# Editing an antibody Fv against a bacterial DUF2442 domain-containing protein

The target, a bacterial DUF2442 domain-containing protein: MLKVKKVQPNRNLTLNVELSDGRVGAFDMKPFVNKGVFVVLHDYDNFKKVRPFLSGVVWDNGADLSADTISCGLLSPNFKHSQDRVTKF

The starting Fv, numbered sequentially along each chain: VH: QVQLQQSGAELVRPGTSVKVSCKASGYTSASRHMEWIKQRPGQGLEWIGVISTSSGETNYNEKFRVKATLTADKSSSTAYMQLSSLTSDDSAVYFCARRLKFYWGQGTLVTVSA VL: DIVMTQAAPSVPVTPGESVSISCRSSKSYVDQNGDTQLFWFLQRPGQSPQVLIYRVSERDSGVPDRFSGSGSGTAFTLRISRVEAEDVGVYYCMQLHDSTYTFGSGTRLEIK

Here is the predicted structure of the unmutated complex.
Amino acid sequence: MLKVKKVQPNRNLTLNVELSDGRVGAFDMKPFVNKGVFVVLHDYDNFKKVRPFLSGVVWDNGADLSADTISCGLLSPNFKHSQDRVTKF
Amino acid sequence: QVQLQQSGAELVRPGTSVKVSCKASGYTSASRHMEWIKQRPGQGLEWIGVISTSSGETNYNEKFRVKATLTADKSSSTAYMQLSSLTSDDSAVYFCARRLKFYWGQGTLVTVSA
Amino acid sequence: DIVMTQAAPSVPVTPGESVSISCRSSKSYVDQNGDTQLFWFLQRPGQSPQVLIYRVSERDSGVPDRFSGSGSGTAFTLRISRVEAEDVGVYYCMQLHDSTYTFGSGTRLEIK
């Protein structure tokens, strides 16, 4: 099952995400923060409190995104874990 | 305001199943988690599990993994809990609750009686 | 698994005085933000539980400032100053850890 292993919020309302399959990339929250339970996340003090939950992520007010949603929208994904040892110089 | 309305009291026989519901109103277009909690008469609170109403993903307290099945209908903003193979130990009030803002439903009394 | 222990099943108090209710977890847990997701609930007779404190020490909206939470690691305390008759009920701690909730056994506050 695909899971979010790590999530880091950014002030531009994006999330840096590491997935359980080794993908890393950014997820843009700007399309979401104008709707329903996500509206409070315009405030970075709320947005920064994101954490992994179930397979996805959750915020203090109960707003959540699934790993599948994040995976489908992940921008320019790369692979973090280096069994392949690929490093850009 | 978010409100959680639970289905009415159930009087059921041992060995049967019951399905209780929890309907959310106020922010019906938003994805939410729904928690389920058990309280036997005069006893404390036990967490049963959580369901994501958007994805259907669940996580259960291991004690309840066989006893309880959580489902949700996104179109009606309703979460369900089915209890199977009922015994007198299942007689309790069952609450639904929203995570973190702690809007609790009013509770559903389930009485298992021969 | 985390076990939450409230050692005192009941605590008597005289109106106007202060009381502390203790909660201990079997192990320490912090989320990726360094926060412990520790809650205190009050269940008044015949009612659903209501949140008082979240994240160890943060009062929920509308909760009087005579309720305060503290603690870290494995030991947590709810303090109620100037206790009123309306404070009667059962107080539960609860911790969220790895998508799992665990409630303490509850502490009944009784007016002498």

All structures and outcomes here are computed predictions, and none has been checked by experiment.

## Round 1

Problem: Heavy Glu57 contacts target Leu54 and hydrogen-bonds to Ser55, while heavy Leu100 rests against target Asp60. What follows from changing Glu57 to Met and Leu100 to Lys?

Solution: Predicted affinity decreases, so the starting design remains the reference. No reliable binding geometry emerges, leaving the cause uncertain, although methionine cannot reproduce glutamate's hydrogen bonds.

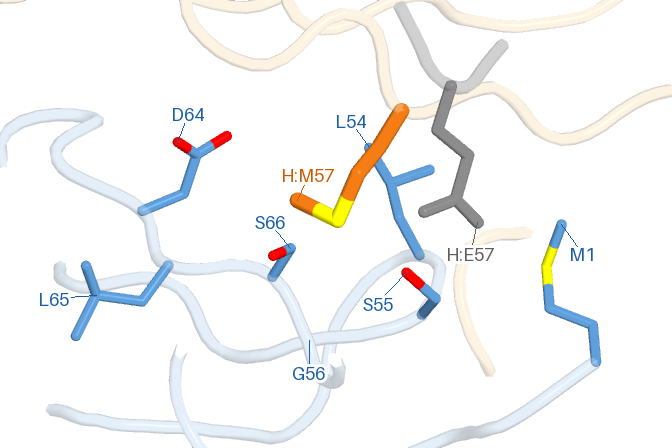
Heavy Glu57 (gray) to Met (orange), with target residues including Leu54 and Ser55 in blue. These views use one predicted model apiece and draw its polar contacts as dashes; a bond that most other predictions lack is treated as absent in the text.

## Round 2

Problem: Heavy His33 touches target Phe53 and Val58 and hydrogen-bonds to Asp64. Light Gln32 bonds to the target backbone at Val7 and Val50 and touches Arg51 and Pro52. How do His33 to Tyr and Gln32 to Phe fare?

Solution: The pair comes out behind in the prediction. Tyr33 gains target Leu54 and hydrogen-bonds to the Phe53 backbone instead of Asp64. Phe32 lies against target Lys6, Val7 and Pro52 without either backbone bond. The lost polar contacts may outweigh the new packing.

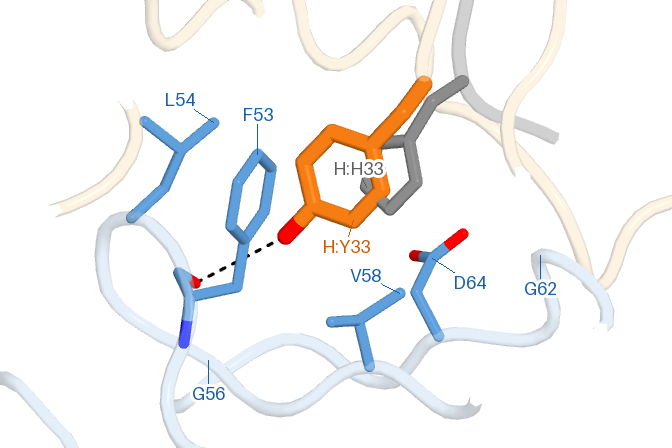
Heavy His33 to Tyr, near target Phe53, Leu54, Val58 and Asp64.

## Round 3

Problem: Heavy Ser31 grazes target Gly62, and heavy Glu57 bonds to the side chain and backbone of target Ser55. What about Ser31 to Ala with Glu57 to Ser?

Solution: The design is predicted to bind more weakly. Both new residues only brush the target, and light Gln32 loses its bond to target Val50. Ser57 is probably too short to hold target Ser55.

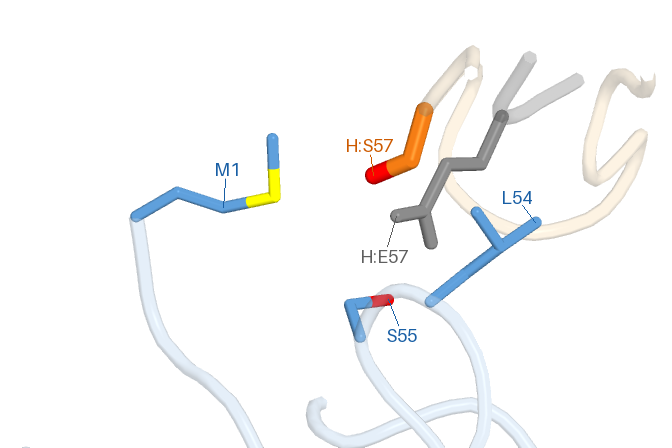
Heavy Glu57 to Ser, beside target Met1, Leu54 and Ser55.

## Round 4

Problem: Heavy His33 and Ser52 both hydrogen-bond to target Asp64, and His33 also meets target Phe53 and Val58. What happens with His33 to Phe and Ser52 to His?

Solution: Predicted affinity increases greatly, and this becomes the reference. Phe33 sits against target Phe53, Leu54 and Asp64, while His52 keeps a bond to Asp64. Heavy Ser31, heavy Val50 and light Gln37 also gain contacts. A nonpolar ring plausibly suits this hydrophobic patch while histidine satisfies the nearby acid, but neither edit can be credited alone.

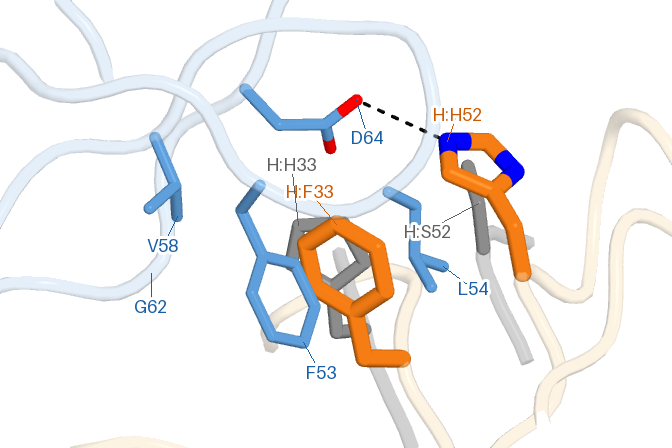
Heavy His33 to Phe and Ser52 to His, with target Phe53, Leu54 and Asp64.

## Round 5

Problem: Heavy Arg99 leans on target Phe53, close to the positive charge of target Arg51. What does Arg99 to Gln do?

Solution: It is predicted to stabilize the complex and joins the reference. Gln99 only skims target Val58 and Gly62, but heavy Ala30 gains contact with target Val37, Asn61 and Gly62. Relief of charge repulsion is a likely reason.

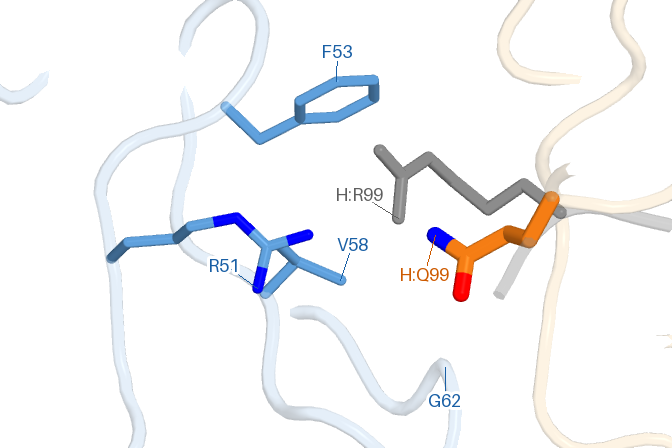
Heavy Arg99 to Gln, near target Arg51, Phe53, Val58 and Gly62.

## Round 6

Problem: Heavy His52 bonds to target Asp64, and light Tyr101 contacts target Phe53. What comes of His52 to Pro and Tyr101 to Asp?

Solution: Together they are predicted to be deleterious. The binder shifts, Pro52 meets target Leu54, and Asp101 finds no lasting contact. Target Asp64 gains a bond to the heavy Arg32 backbone but loses that residue's salt bridge and the histidine bond. These losses, with reduced aromatic packing, probably contribute.

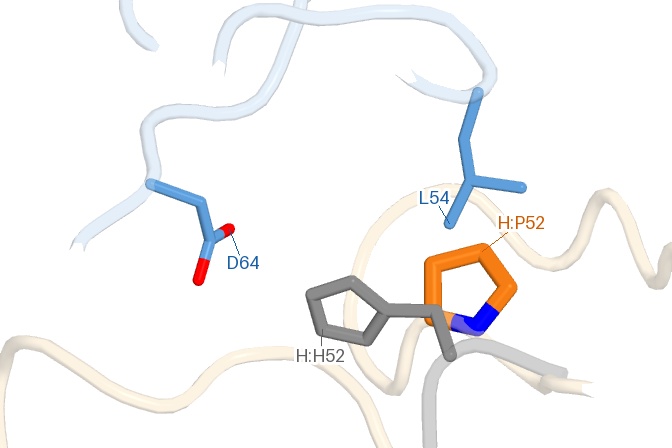
Heavy His52 to Pro, with target Leu54 and Asp64.

## Round 7

Problem: Heavy Phe33 spans target Phe53, Leu54, Val58 and Asp64, and heavy His52 bonds to that Asp64. How do Phe33 to Ile and His52 to Asn compare with the reference?

Solution: Predicted affinity decreases. Asn52 preserves the hydrogen bond, but Ile33 reaches only target Phe53, and heavy Ala30 loses its packing. This suggests that a smaller hydrophobic group cannot cover the ring's patch.

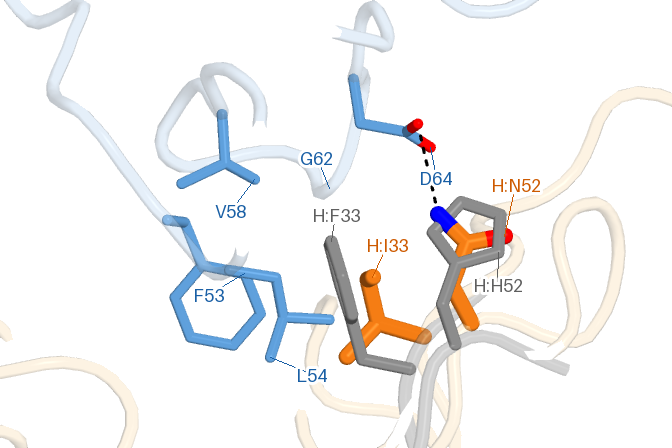
Heavy Phe33 to Ile and His52 to Asn, near target Phe53, Leu54, Val58 and Asp64.

## Round 8

Problem: Heavy Phe33 covers that same target patch in the reference. What is the effect of Phe33 to Pro alone?

Solution: The variant is predicted to bind far more weakly. Pro33 retains target Phe53 and Asp64 but misses Leu54 and Val58, and heavy Ala30 again loses its packing. This single edit shows that the position matters, probably through ring packing, though proline may also strain the backbone.

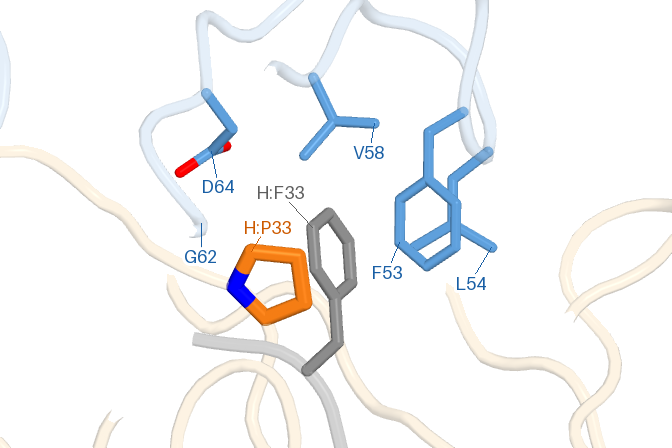
Heavy Phe33 to Pro, beside target Phe53, Leu54, Val58 and Asp64.

## Round 9

Problem: Heavy His52 bonds to target Asp64. Light Arg55 forms a salt bridge with target Asp60 and lies against the like-charged Lys49. What follows from His52 to Thr and Arg55 to Gly?

Solution: The pair comes out far behind in the prediction. The binder shifts, Thr52 merely grazes target Leu54 and Asp64, and Gly55 has no stable contact. Losing bonds to both target acids seems to outweigh any relief of repulsion.

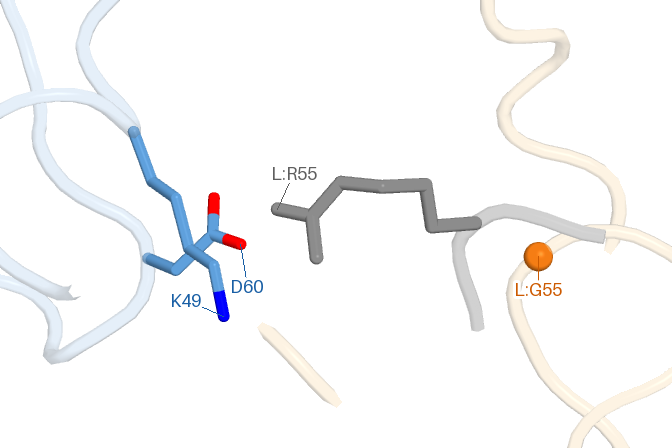
Light Arg55 to Gly, with target Lys49 and Asp60.

## Round 10

Problem: Light Leu96 and Tyr101 both rest on target Phe53. How do Leu96 to Tyr and Tyr101 to Phe fare?

Solution: They are predicted to destabilize the complex. Both still touch target Phe53, and Tyr96 adds a bond to the target Pro52 backbone, so the contacts do not explain the result.

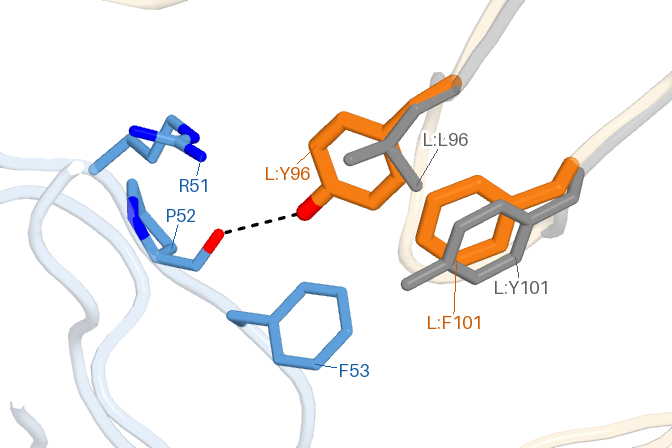
Light Leu96 to Tyr and Tyr101 to Phe, near target Arg51, Pro52 and Phe53.

## Round 11

Problem: Heavy Val50 touches target Phe53, and light Asn33 hydrogen-bonds to the backbone of target Val50. What about heavy Val50 to His with light Asn33 to Ser?

Solution: Predicted affinity decreases sharply. His50 contacts target Phe53 and Leu54, but Ser33 loses the backbone bond, and heavy Lys101 loses another to target Asp60. The missing bonds may be responsible, as may a larger polar group on the hydrophobic patch.

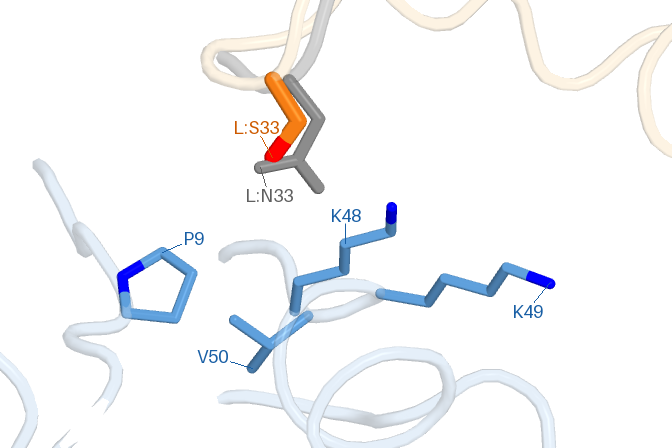
Light Asn33 to Ser, beside target Lys48, Lys49 and Val50.

## Round 12

Problem: Light Tyr29 makes no consistent target contact, while light Leu96 touches target Phe53. What happens with Tyr29 to Leu and Leu96 to Glu?

Solution: The design is predicted to bind more tightly and becomes the reference. Glu96 keeps target Phe53 and adds a salt bridge to Arg51. Light Glu58 now pairs with target Lys49, and light Asn33 bonds to the target Val7 backbone. Charge matching is the likely gain, though Leu29, still without a steady contact, could help indirectly.

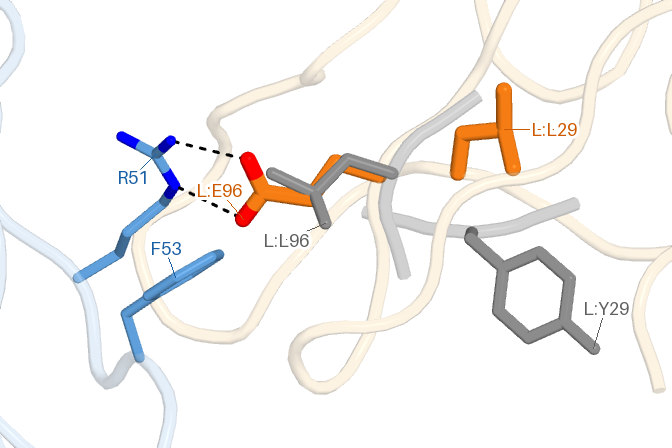
Light Leu96 to Glu and Tyr29 to Leu, with target Arg51 and Phe53.

## Round 13

Problem: Light Glu58 forms a salt bridge with target Lys49. What does Glu58 to Ala do?

Solution: The edit is predicted to be neutral, and the reference stays. Ala58 loses the contact, while light Arg55 settles against target Asp60 and away from the charge of Lys49. The bridge may be worth little, or its loss may be offset.

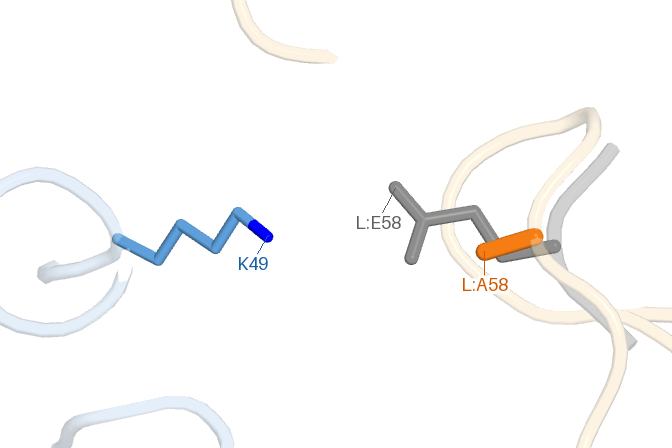
Light Glu58 to Ala, near target Lys49.

## Round 14

Problem: With light Glu58 still paired to target Lys49, what is the effect of Glu58 to Asp?

Solution: Predicted affinity is about unchanged, and Glu58 is retained. The shorter acid hardly reaches target Lys49, again suggesting that this bridge is dispensable.

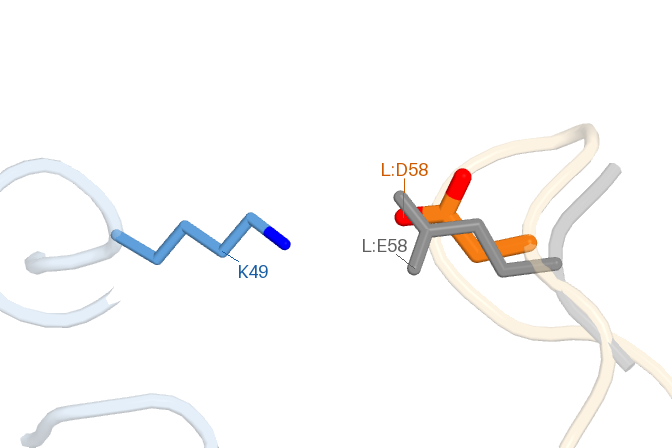
Light Glu58 to Asp, near target Lys49.

## Round 15

Problem: Heavy Ser31 brushes target Asn61 and Gly62, and heavy Phe33 covers target Phe53, Leu54, Val58 and Asp64. How do Ser31 to Phe and Phe33 to Lys fare?

Solution: They are predicted to be deleterious. Phe31 finds no stable partner. Lys33 gains a salt bridge to target Asp64 and a bond to the Gly62 backbone, but loses Leu54. These bonds may not repay removing the ring and placing a charge among hydrophobic groups.

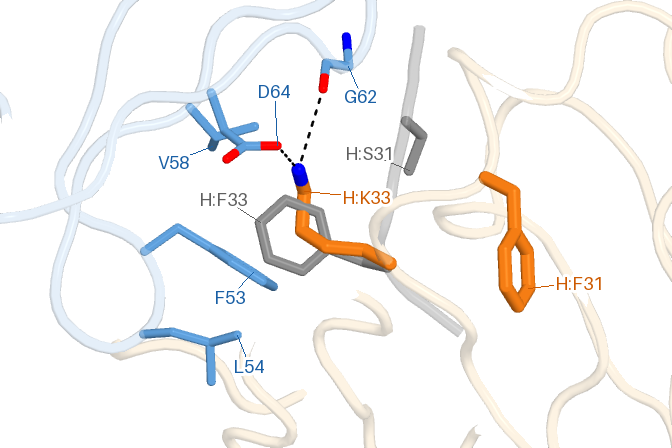
Heavy Phe33 to Lys and Ser31 to Phe, with target Phe53, Leu54, Gly62 and Asp64.

## What the predictions favor

The best design comes from round 12 and is predicted to bind far more tightly than the start. It carries heavy His33 to Phe, Ser52 to His and Arg99 to Gln, plus light Tyr29 to Leu and Leu96 to Glu.

Its sequence: VH: QVQLQQSGAELVRPGTSVKVSCKASGYTSASRFMEWIKQRPGQGLEWIGVIHTSSGETNYNEKFRVKATLTADKSSSTAYMQLSSLTSDDSAVYFCARQLKFYWGQGTLVTVSA VL: DIVMTQAAPSVPVTPGESVSISCRSSKSLVDQNGDTQLFWFLQRPGQSPQVLIYRVSERDSGVPDRFSGSGSGTAFTLRISRVEAEDVGVYYCMQEHDSTYTFGSGTRLEIK

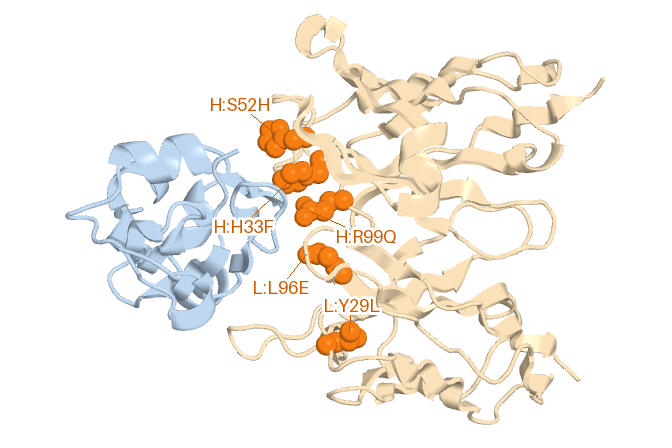
The final complex, with the target pale blue, the binder pale orange and side chains that differ from the start as orange spheres.

The predictions favor a nonpolar aromatic ring at heavy 33 over target Phe53, Leu54 and Val58, with heavy Val50 and light Tyr101 also against Phe53. Around this patch they favor matched polar partners: heavy His52 and Arg32 for target Asp64, light Arg55 for target Asp60, heavy Glu57 for target Ser55, and light Gln32 and Asn33 for the target backbone. Near target Arg51, they prefer a neutral side chain at heavy 99 and an acid at light 96. Light 58 tolerates change.

They disfavor proline at heavy 33 and arginine at heavy 99. With less certainty, because the edits come in pairs, they also disfavor smaller or charged replacements for heavy Phe33 and side chains that give up the surrounding hydrogen bonds.